# An antibody Fv against a bAvd-like protein

The target was a bAvd-like domain-containing protein from Cloacibacillus porcorum. All structures and binding effects described here are computational predictions, not measurements.

Target: MVGKKSELTIITKAKELTDYIFVATESSPKKYRYTFTARLQNKSLEVVETLYAANDVYIGGGESSKRYERRLDLQHKALTDLKVIDYLSFVASERGCLLKRQYEHLSELISDCSNLLGAWINSDKKRFASRT

Starting design: VH: EVQLVESGGGLVQPGGSLRLSCAASGFTLNTYYMHWVRQAPGKGLEWVARIRAGSGSTNYADSVKGRFTISADTSKNTAYLQMNSLRAEDTAVYYCARVREPWINRELAYWGQGTLVTVSS VL: DIQMTQSPSSLSASVGDRVTITCRASQDIISLLAWYQQKPGKAPKLLIYSADTLQSGVPSRFSGSGSGTDFTLTISSLQPEDFATYYCQQSFSRVYTFGQGTKVEIK

Predicted starting complex, target first:
């Protein structure tokens, strides 16, 4: 089922995004350390944290409508954070904090995460709809 | 209404070049992935390339890498496929396609009518 | 590259028949699979996305199933307008690949 495999795969992919952000920002100019660098690193860690939190919300059994809404909110928060990471990495490349080639690679990793997260959201909607 | 209109196809000799255009209407390119997919006469579909219009991020099929360049001009709401060093096996109908949702590089929900490229002596 | 293998390559069926087309991926693609219909002289049309979700405007006689490596497109009651070639396509990889196609002919 997409739910269980998507949870593992999406979290793994989000960790790959985080790893690359840390690698890419290692050589960034010090003047961006507390702006672009810190925000990119922190946001990518928040995505991983949010995905773990979403995975921990049980949506089986009774009283599941409220838990489903919570899990869906977390999944959409992660999607929003991915868009913010995309924007920040674009502006960072325009300001010389990241290389253009680094932004291009980041946009690919963000796309991979968004694709898998979208699949997870769809799987949850079907599972919940079939129970109600 | 989302529409994609390809143009620029035609007859060209091997080693020649062509530039295909995909004019988009009913949406703005900026947040979408745009793709080119080709189909040789009597054959199946073959993915060629994609671009994320806003970032300029691209990927290519191995069969066209180094010869084809996908690009986008968001001010003209148009994607392009520059095809160089054309070979007979590049003969196909070329479709441009857009993904179903913004920001997500997945299903190709919108397709143009296609433009024929013929590479022959 | 992820290879997508469709079966059968072609089939003939009567109006009202249940038709099943399969698609196998060379590796686990989770549910990142789409089905397209293409009629002669026309562009492909998206039928199913995420393996089993019907695209808006597609008749309910079409359905998809599967995950991992094995996927199925089913037409529950074949109609004359369903004469077409059907393609599966994976979007798990950044390099998209299509199956070779399945031609459905009406007897």
């Amino acid at each position: 089922m997409v739910g269980k495999k998507s949870e593992l795969t999406i979290i793994t992919k989000a960790k790959e995004l985080t790893d690359y952000i840390f690698v890419a920002t290692e050589s960034s100019p010090k003047k961006y350390r507390y702006t672009f660098t810190a925000r990119l690193q922190n946001k990518s860690l928040e995505v991983v944290e949010t995905l773990y939190a979403a995975n921990d919300v049980y949506i089986g059994g009774g009283e599941s409508s409220k838990r489903y809404e919570r899990r869906l909110d977390l999944q959409h928060k992660a999607l929003t954070d991915l868009k913010v990471i995309d924007y920040l990495s674009f502006v960072a490349s325009e300001r010389g904090c990241l290389l253009k080639r680094q932004y291009e690679h980041l946009s690919e990793l963000i796309s991979d995460c968004s694709n898998l997260l979208g699949a997870w959201i769809n799987s949850d909607k079907k599972r919940f709809a079939s129970r109600t | 209404e989302v529409q994609l209109v390809e143009s620029g196809g035609g007859l060209v000799q091997p080693g020649g070049s062509l530039r295909l255009s995909c004019a988009a209407s009913g949406f703005t390119l900026n947040t979408y992935y745009m793709h080119w997919v080709r189909q040789a006469p009597g054959k199946g579909l073959e993915w060629v390339a994609r671009i994320r219009a806003g970032s300029g991020s691209t990927n290519y099929a191995d069969s066209v890498k180094g010869r084809f360049t996908i690009s986008a001009d968001t001010s003209k709401n148009t994607a392009y496929l520059q095809m160089n060093s054309l070979r007979a096996e590049d003969t196909a109908v070329y479709y441009c396609a857009r993904v179903r949702e913004p920001w997500i590089n997945r299903e190709l929900a919108y397709w143009g009518q296609g433009t024929l490229v013929t590479v022959s002596s | 590259d992820i290879q997508m293998t469709q079966s059968p390559s072609s089939l003939s069926a009567s109006v009202g028949d249940r038709v099943t087309i399969t698609c196998r991926a060379s590796q686990d693609i989770i549910s990142l699979l789409a089905w397209y219909q293409q009629k002669p002289g026309k562009a492909p049309k998206l039928l199913i996305y995420s393996a089993d979700t019907l695209q808006s405007g597609v008749p309910s006689r079409f359905s998809g199933s599967g995950s991992g490596t094995d996927f199925t497109l089913t037409i529950s009651s074949l109609q004359p307008e369903d004469f077409a070639t059907y393609y599966c396509q994976q979007s798990f990889s950044r390099v998209y690949t299509f199956g070779q196609g399945t031609k459905v002919e009406i007897k």

Numbering is sequential along each chain, and binder residues are marked heavy or light.

The starting design sat on a helical surface. Heavy R52 formed a salt bridge with target D86, heavy R50 with E108, and light R94 with E108 and D112. Heavy R106 and the light S91 backbone hydrogen-bonded to target N115, while light D52 paired with K126.

## The light-chain loops, CDR-H1 and CDR-H2

In round 1, light S31N, L32Y and S91E were together predicted to hinder binding. Light L32 had rested against target N115 and A119, with light S31 grazing A119. The variant could not be placed reliably, and no single replacement could be blamed.

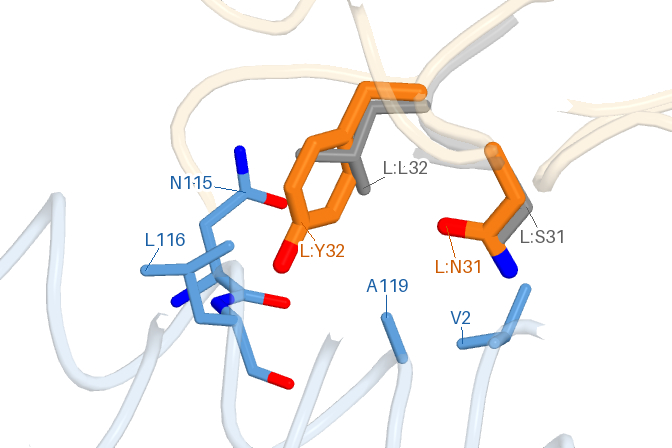
Light L32Y and S31N on the earlier pose near target N115 and A119, with old side chains gray, new ones orange and target residues blue. Each close-up shows one of several predicted models, with close polar atoms joined by dashes; a bond that most other predictions lack is treated as absent in the text.

Our model estimated that heavy Y33W, in round 2, diminished binding. The CDR-H1 tyrosine had hydrogen-bonded to target S111. Tryptophan is larger and lacks the hydroxyl, but without a dependable pose the cause remained open.

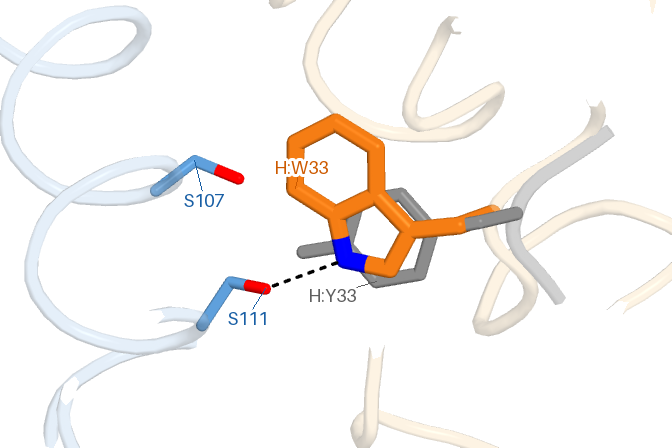
Heavy Y33W beside target S107 and S111.

Round 3 made one change, light I30L, and the predicted outcome was a decline. The CDR-L1 isoleucine had only brushed target S6 and L116. The variant's position was uncertain, and such faint contacts did not explain the result.

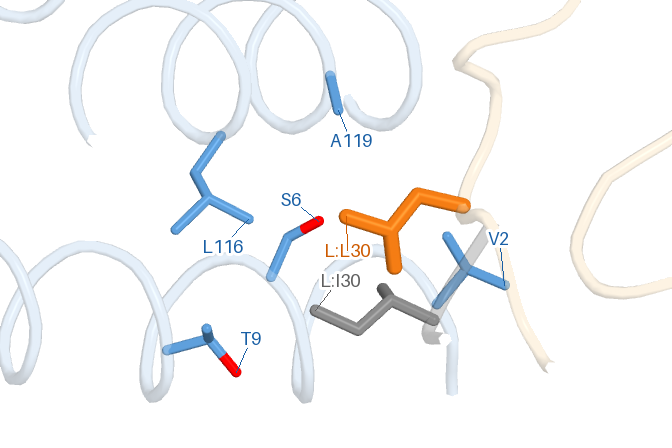
Light I30L near target S6, T9 and L116.

Round 4 combined heavy S55T with light I30L and D52S, which was computed to be unfavorable. Heavy S55 had lain against target Y103 and made a backbone hydrogen bond to K100. Light S52 lacked the charge to pair with target K126, a possible cost, though no clear pose emerged. The starting design remained the current lead.

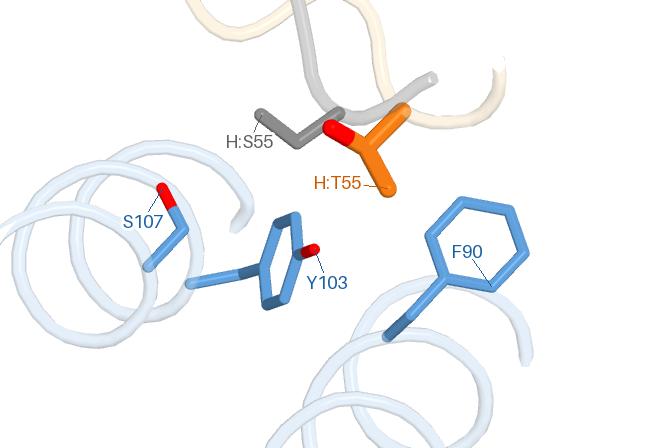
Heavy S55T near target F90, Y103 and S107.

## The surface around target N115

With heavy R106L and light I30L and L32I in round 5, predicted association improved greatly. Heavy L106, in CDR-H3, gave up the arginine's hydrogen bond to target N115 but still leaned on it. Light L30 settled against target S6, and light I32 kept A119 while leaving N115.

Aliphatic side chains may suit this largely uncharged patch, although credit could not be divided, and light I30L alone had fared worse. All three replacements entered the current lead.

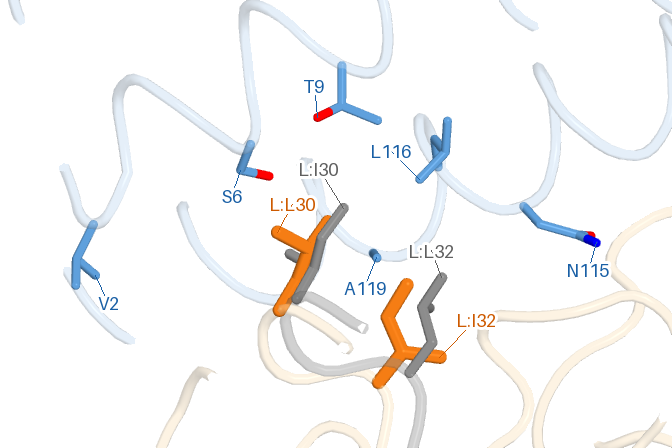
Light I30L and L32I near target S6, N115 and A119.

In the heavy I104V variant of round 6, predicted recognition was much poorer. The isoleucine had skimmed target S114, N115 and G118, and the shorter valine no longer reached G118. Heavy Y33 and S55 gained contacts with target S111 and S107, so the contacts did not account for so large a loss.

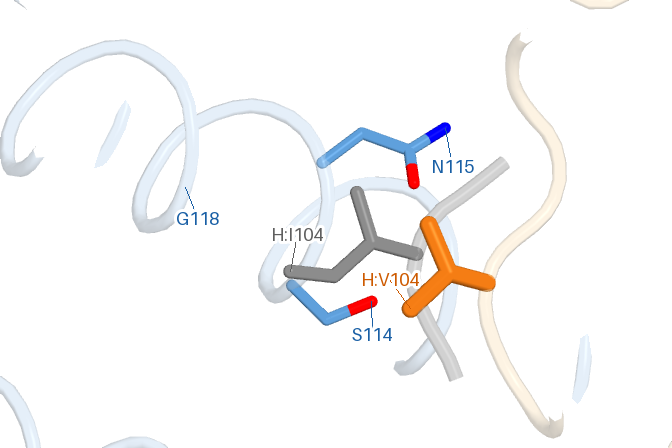
Heavy I104V beside target S114, N115 and G118.

Round 7's heavy R100K and N105H with light I32D and F92D were predicted to hinder binding severely. Heavy R100 had grazed target N122, and the heavy N105 backbone had hydrogen-bonded to N115. No reliable pose was found. The aspartates replaced hydrophobic residues facing target A119 and L116, where shielding a charge from water would probably be costly.

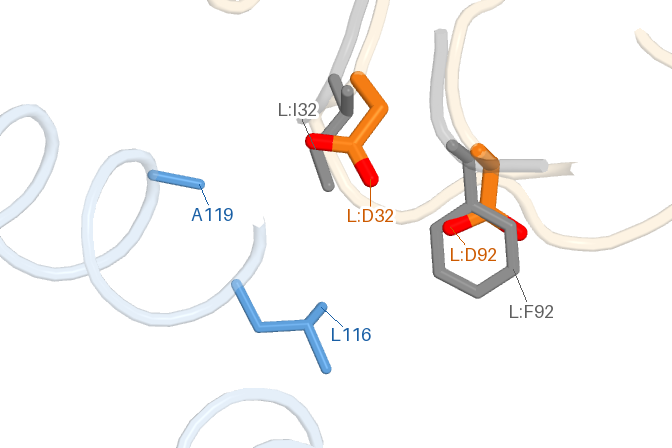
Light I32D and F92D on the earlier pose, near target L116 and A119.

Our model estimated that heavy L106F, in round 8, sharply diminished binding. Leucine had fitted against target N115, whereas the variant had no convincing placement. A rigid aromatic ring may have been too bulky there.

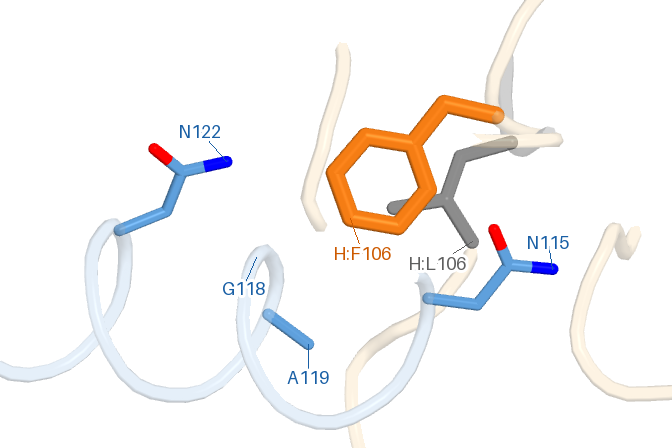
Heavy L106F near target N115, G118, A119 and N122.

## CDR-H2, CDR-H3 and CDR-L3

Round 9 introduced heavy S55L, and the predicted outcome was essentially no change. Leucine exchanged the serine's contact with target Y103 for one with F90, while heavy W103 lost its contact with D86. Gains and losses may have canceled, and the replacement was not kept.

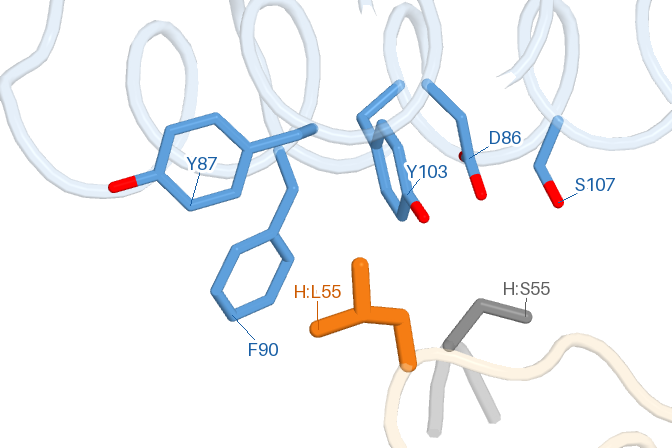
Heavy S55L near target D86, F90 and Y103.

Heavy L106Y, in round 10, was computed to be strongly unfavorable. As with phenylalanine, no trustworthy pose emerged. Tyrosine's hydroxyl offered no evident rescue, again suggesting that a ring fitted poorly beside target N115.

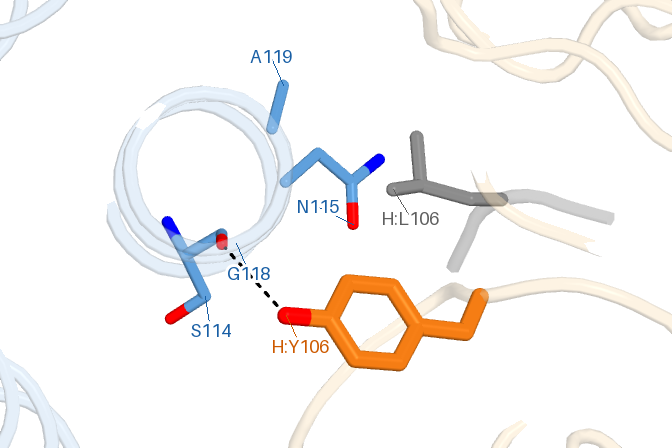
Heavy L106Y near target S114, N115, G118 and A119.

With heavy G54R, S57A, I104V and E107G in round 11, predicted association improved. Heavy G54 had made no lasting contact, but arginine formed a salt bridge with target D86, lay along F90 and hydrogen-bonded to Y103. Its long, charged side chain seemed well matched to an acid flanked by aromatic rings.

Heavy A57 rested on target E108, heavy V104 met L79 and G118, and heavy position 107 stayed out of steady contact. The heavy W103 backbone gained a hydrogen bond to target S114, while heavy L106 loosened from N115. All four were carried forward, including the valine that had been detrimental alone.

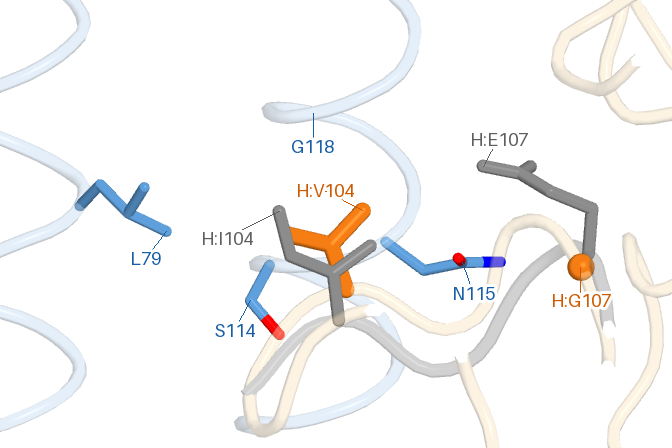
Heavy I104V and E107G with target L79, S114, N115 and G118.

In round 12's variant, with heavy S55K and light S91N and F92L, predicted recognition was far poorer. Light N91 gained a backbone hydrogen bond to target N115, and light L92 pressed against L116. However, heavy K55 traded target Y103 and S107 for F90, heavy R54 lost its bond to Y103, and heavy R50 its salt bridge with E108. Disruption of CDR-H2 plausibly outweighed the light-chain gains.

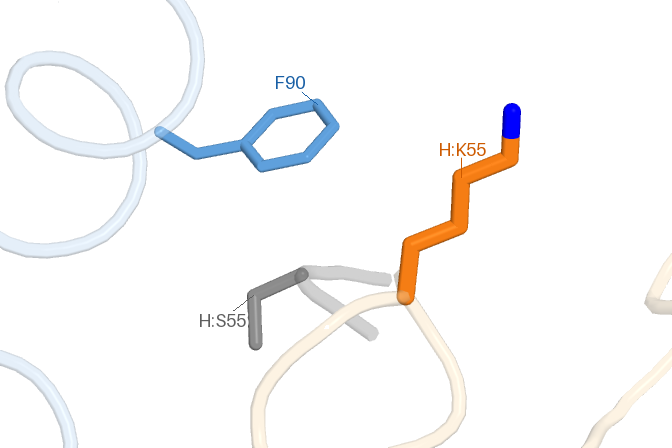
Heavy S55K beside target F90, with the old binder laid onto the new pose.

## The surface around target E108 and D86

For round 13, heavy R50Y with light D52N and F92Y was predicted to hinder binding. Heavy Y50 replaced the salt bridge to target E108 with a hydrogen bond and packing. Light N52 still touched target K126, but light Y92 lost the faint L116 contact. Heavy N59 and W103 also lost hydrogen bonds to target E108 and S114, losses that new light T53 contacts with N122 apparently did not offset.

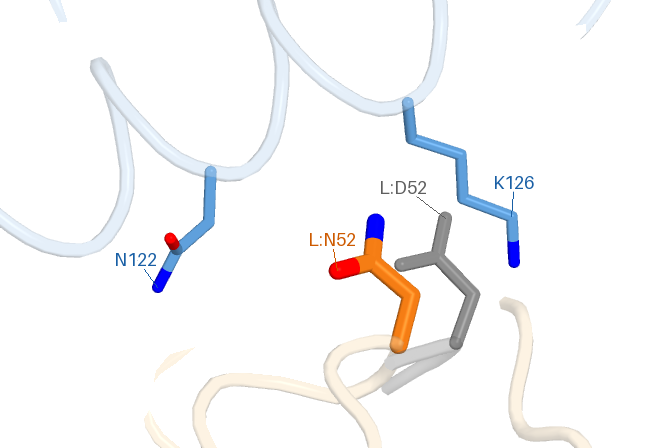
Light D52N near target N122 and K126.

Our model estimated that heavy Y33W, in round 14, boosted binding. In the current lead, the tyrosine had hydrogen-bonded to target E108 and touched S111. Tryptophan spread across both and hydrogen-bonded to S111. Heavy R52 gained a bond to target Y103, although heavy R50 lost its E108 salt bridge.

The same replacement had been unfavorable in round 2, so the intervening changes presumably let the larger ring fit. It joined the current lead.

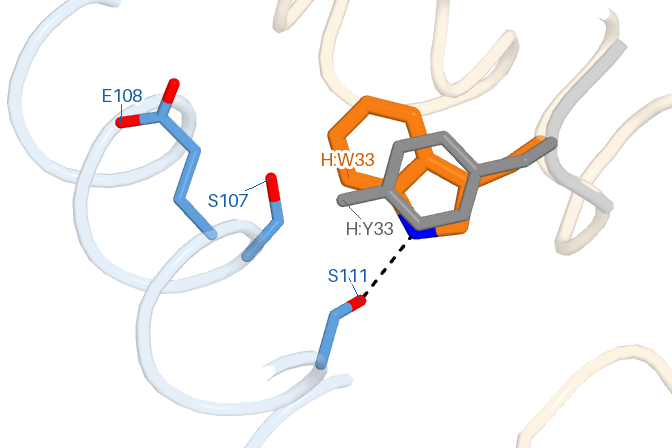
Heavy Y33W beside target S107, E108 and S111.

Round 15 restored three starting residues through heavy R54G and A57S and light L30I, and the predicted outcome was a steep decline. Heavy S57 added a hydrogen bond to the backbone of target E104, but glycine forfeited the arginine's hold on D86, F90 and Y103. Light I30 only grazed target T9, where leucine had nestled, and heavy W33 and V104 also lost contacts. Losing the arginine probably contributed, though it was not tested alone.

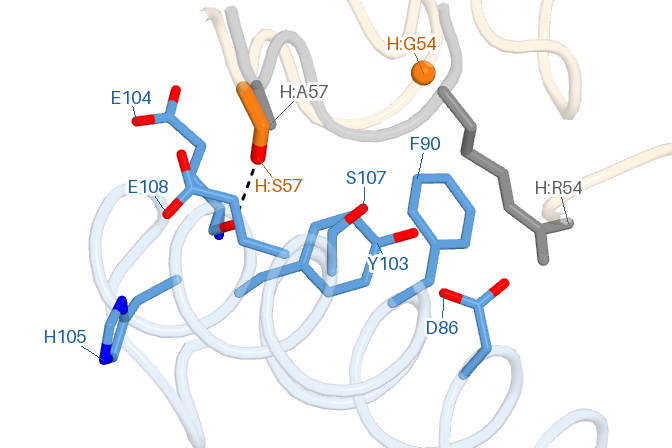
Heavy A57S and R54G near target D86, F90, Y103 and E104.

Round 16's heavy R54E, A57I and L106K were computed to be highly unfavorable, and the variant could not be positioned with confidence. Glutamate would likely repel target D86, isoleucine might crowd E104 where alanine had fitted, and lysine put a charge near A119.

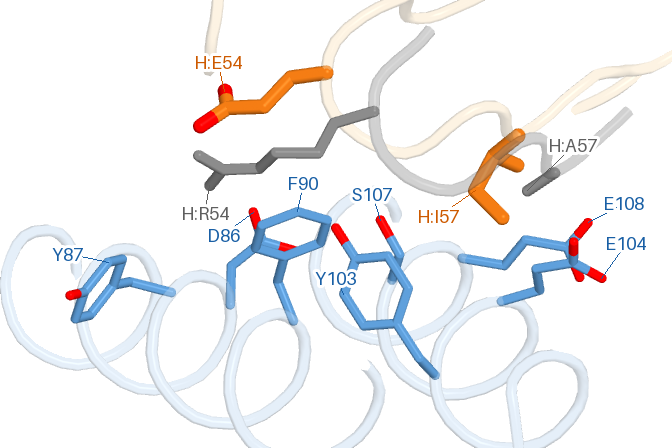
Heavy R54E and A57I near target D86, F90, Y103 and E104.

## What the target favors

The best design came from round 14 and was predicted to bind far better than the start, with a confidently modelled interface. It carried heavy Y33W, G54R, S57A, I104V, R106L and E107G, and light I30L and L32I.

Final design: VH: EVQLVESGGGLVQPGGSLRLSCAASGFTLNTYWMHWVRQAPGKGLEWVARIRARSGATNYADSVKGRFTISADTSKNTAYLQMNSLRAEDTAVYYCARVREPWVNLGLAYWGQGTLVTVSS VL: DIQMTQSPSSLSASVGDRVTITCRASQDILSILAWYQQKPGKAPKLLIYSADTLQSGVPSRFSGSGSGTDFTLTISSLQPEDFATYYCQQSFSRVYTFGQGTKVEIK

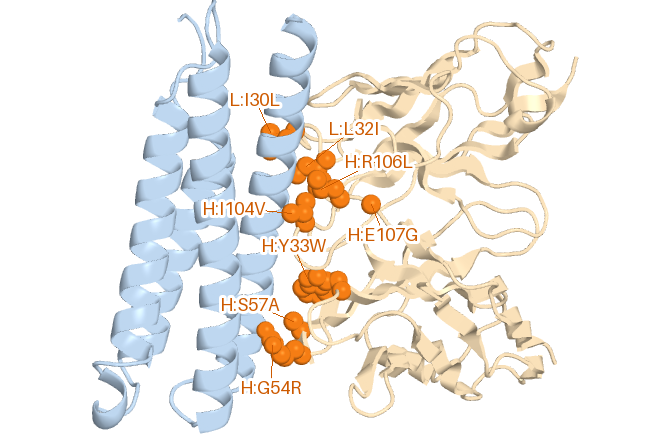
The final complex, with the target pale blue, the binder pale orange and side chains differing from the start as orange spheres.

The predictions favor positive charge facing the target's acids: arginines at heavy 52 and 54 for D86, and at light 94 for E108 and D112. They favor tryptophan at heavy 33, over target E108 and S111, once the surrounding loops accommodate it, with small residues at heavy 55 and 57.

In CDR-H3, heavy W103 covered target K83 and D86, heavy V104 met L79 and G118, and heavy N105 hydrogen-bonded to N115. Aliphatic residues are favored at heavy 106 and at light 30 and 32, the latter pair facing target T9 and A119.

The predictions argue against aromatic rings at heavy 106. Less certainly, because these came in combinations, they disfavor acids at heavy 54 or light 32 and 92, and lysine at heavy 55 or 106. Heavy Y33W, heavy I104V and light I30L each fared worse alone in an earlier design yet appeared in the best one, so a replacement should be judged together with its neighbors.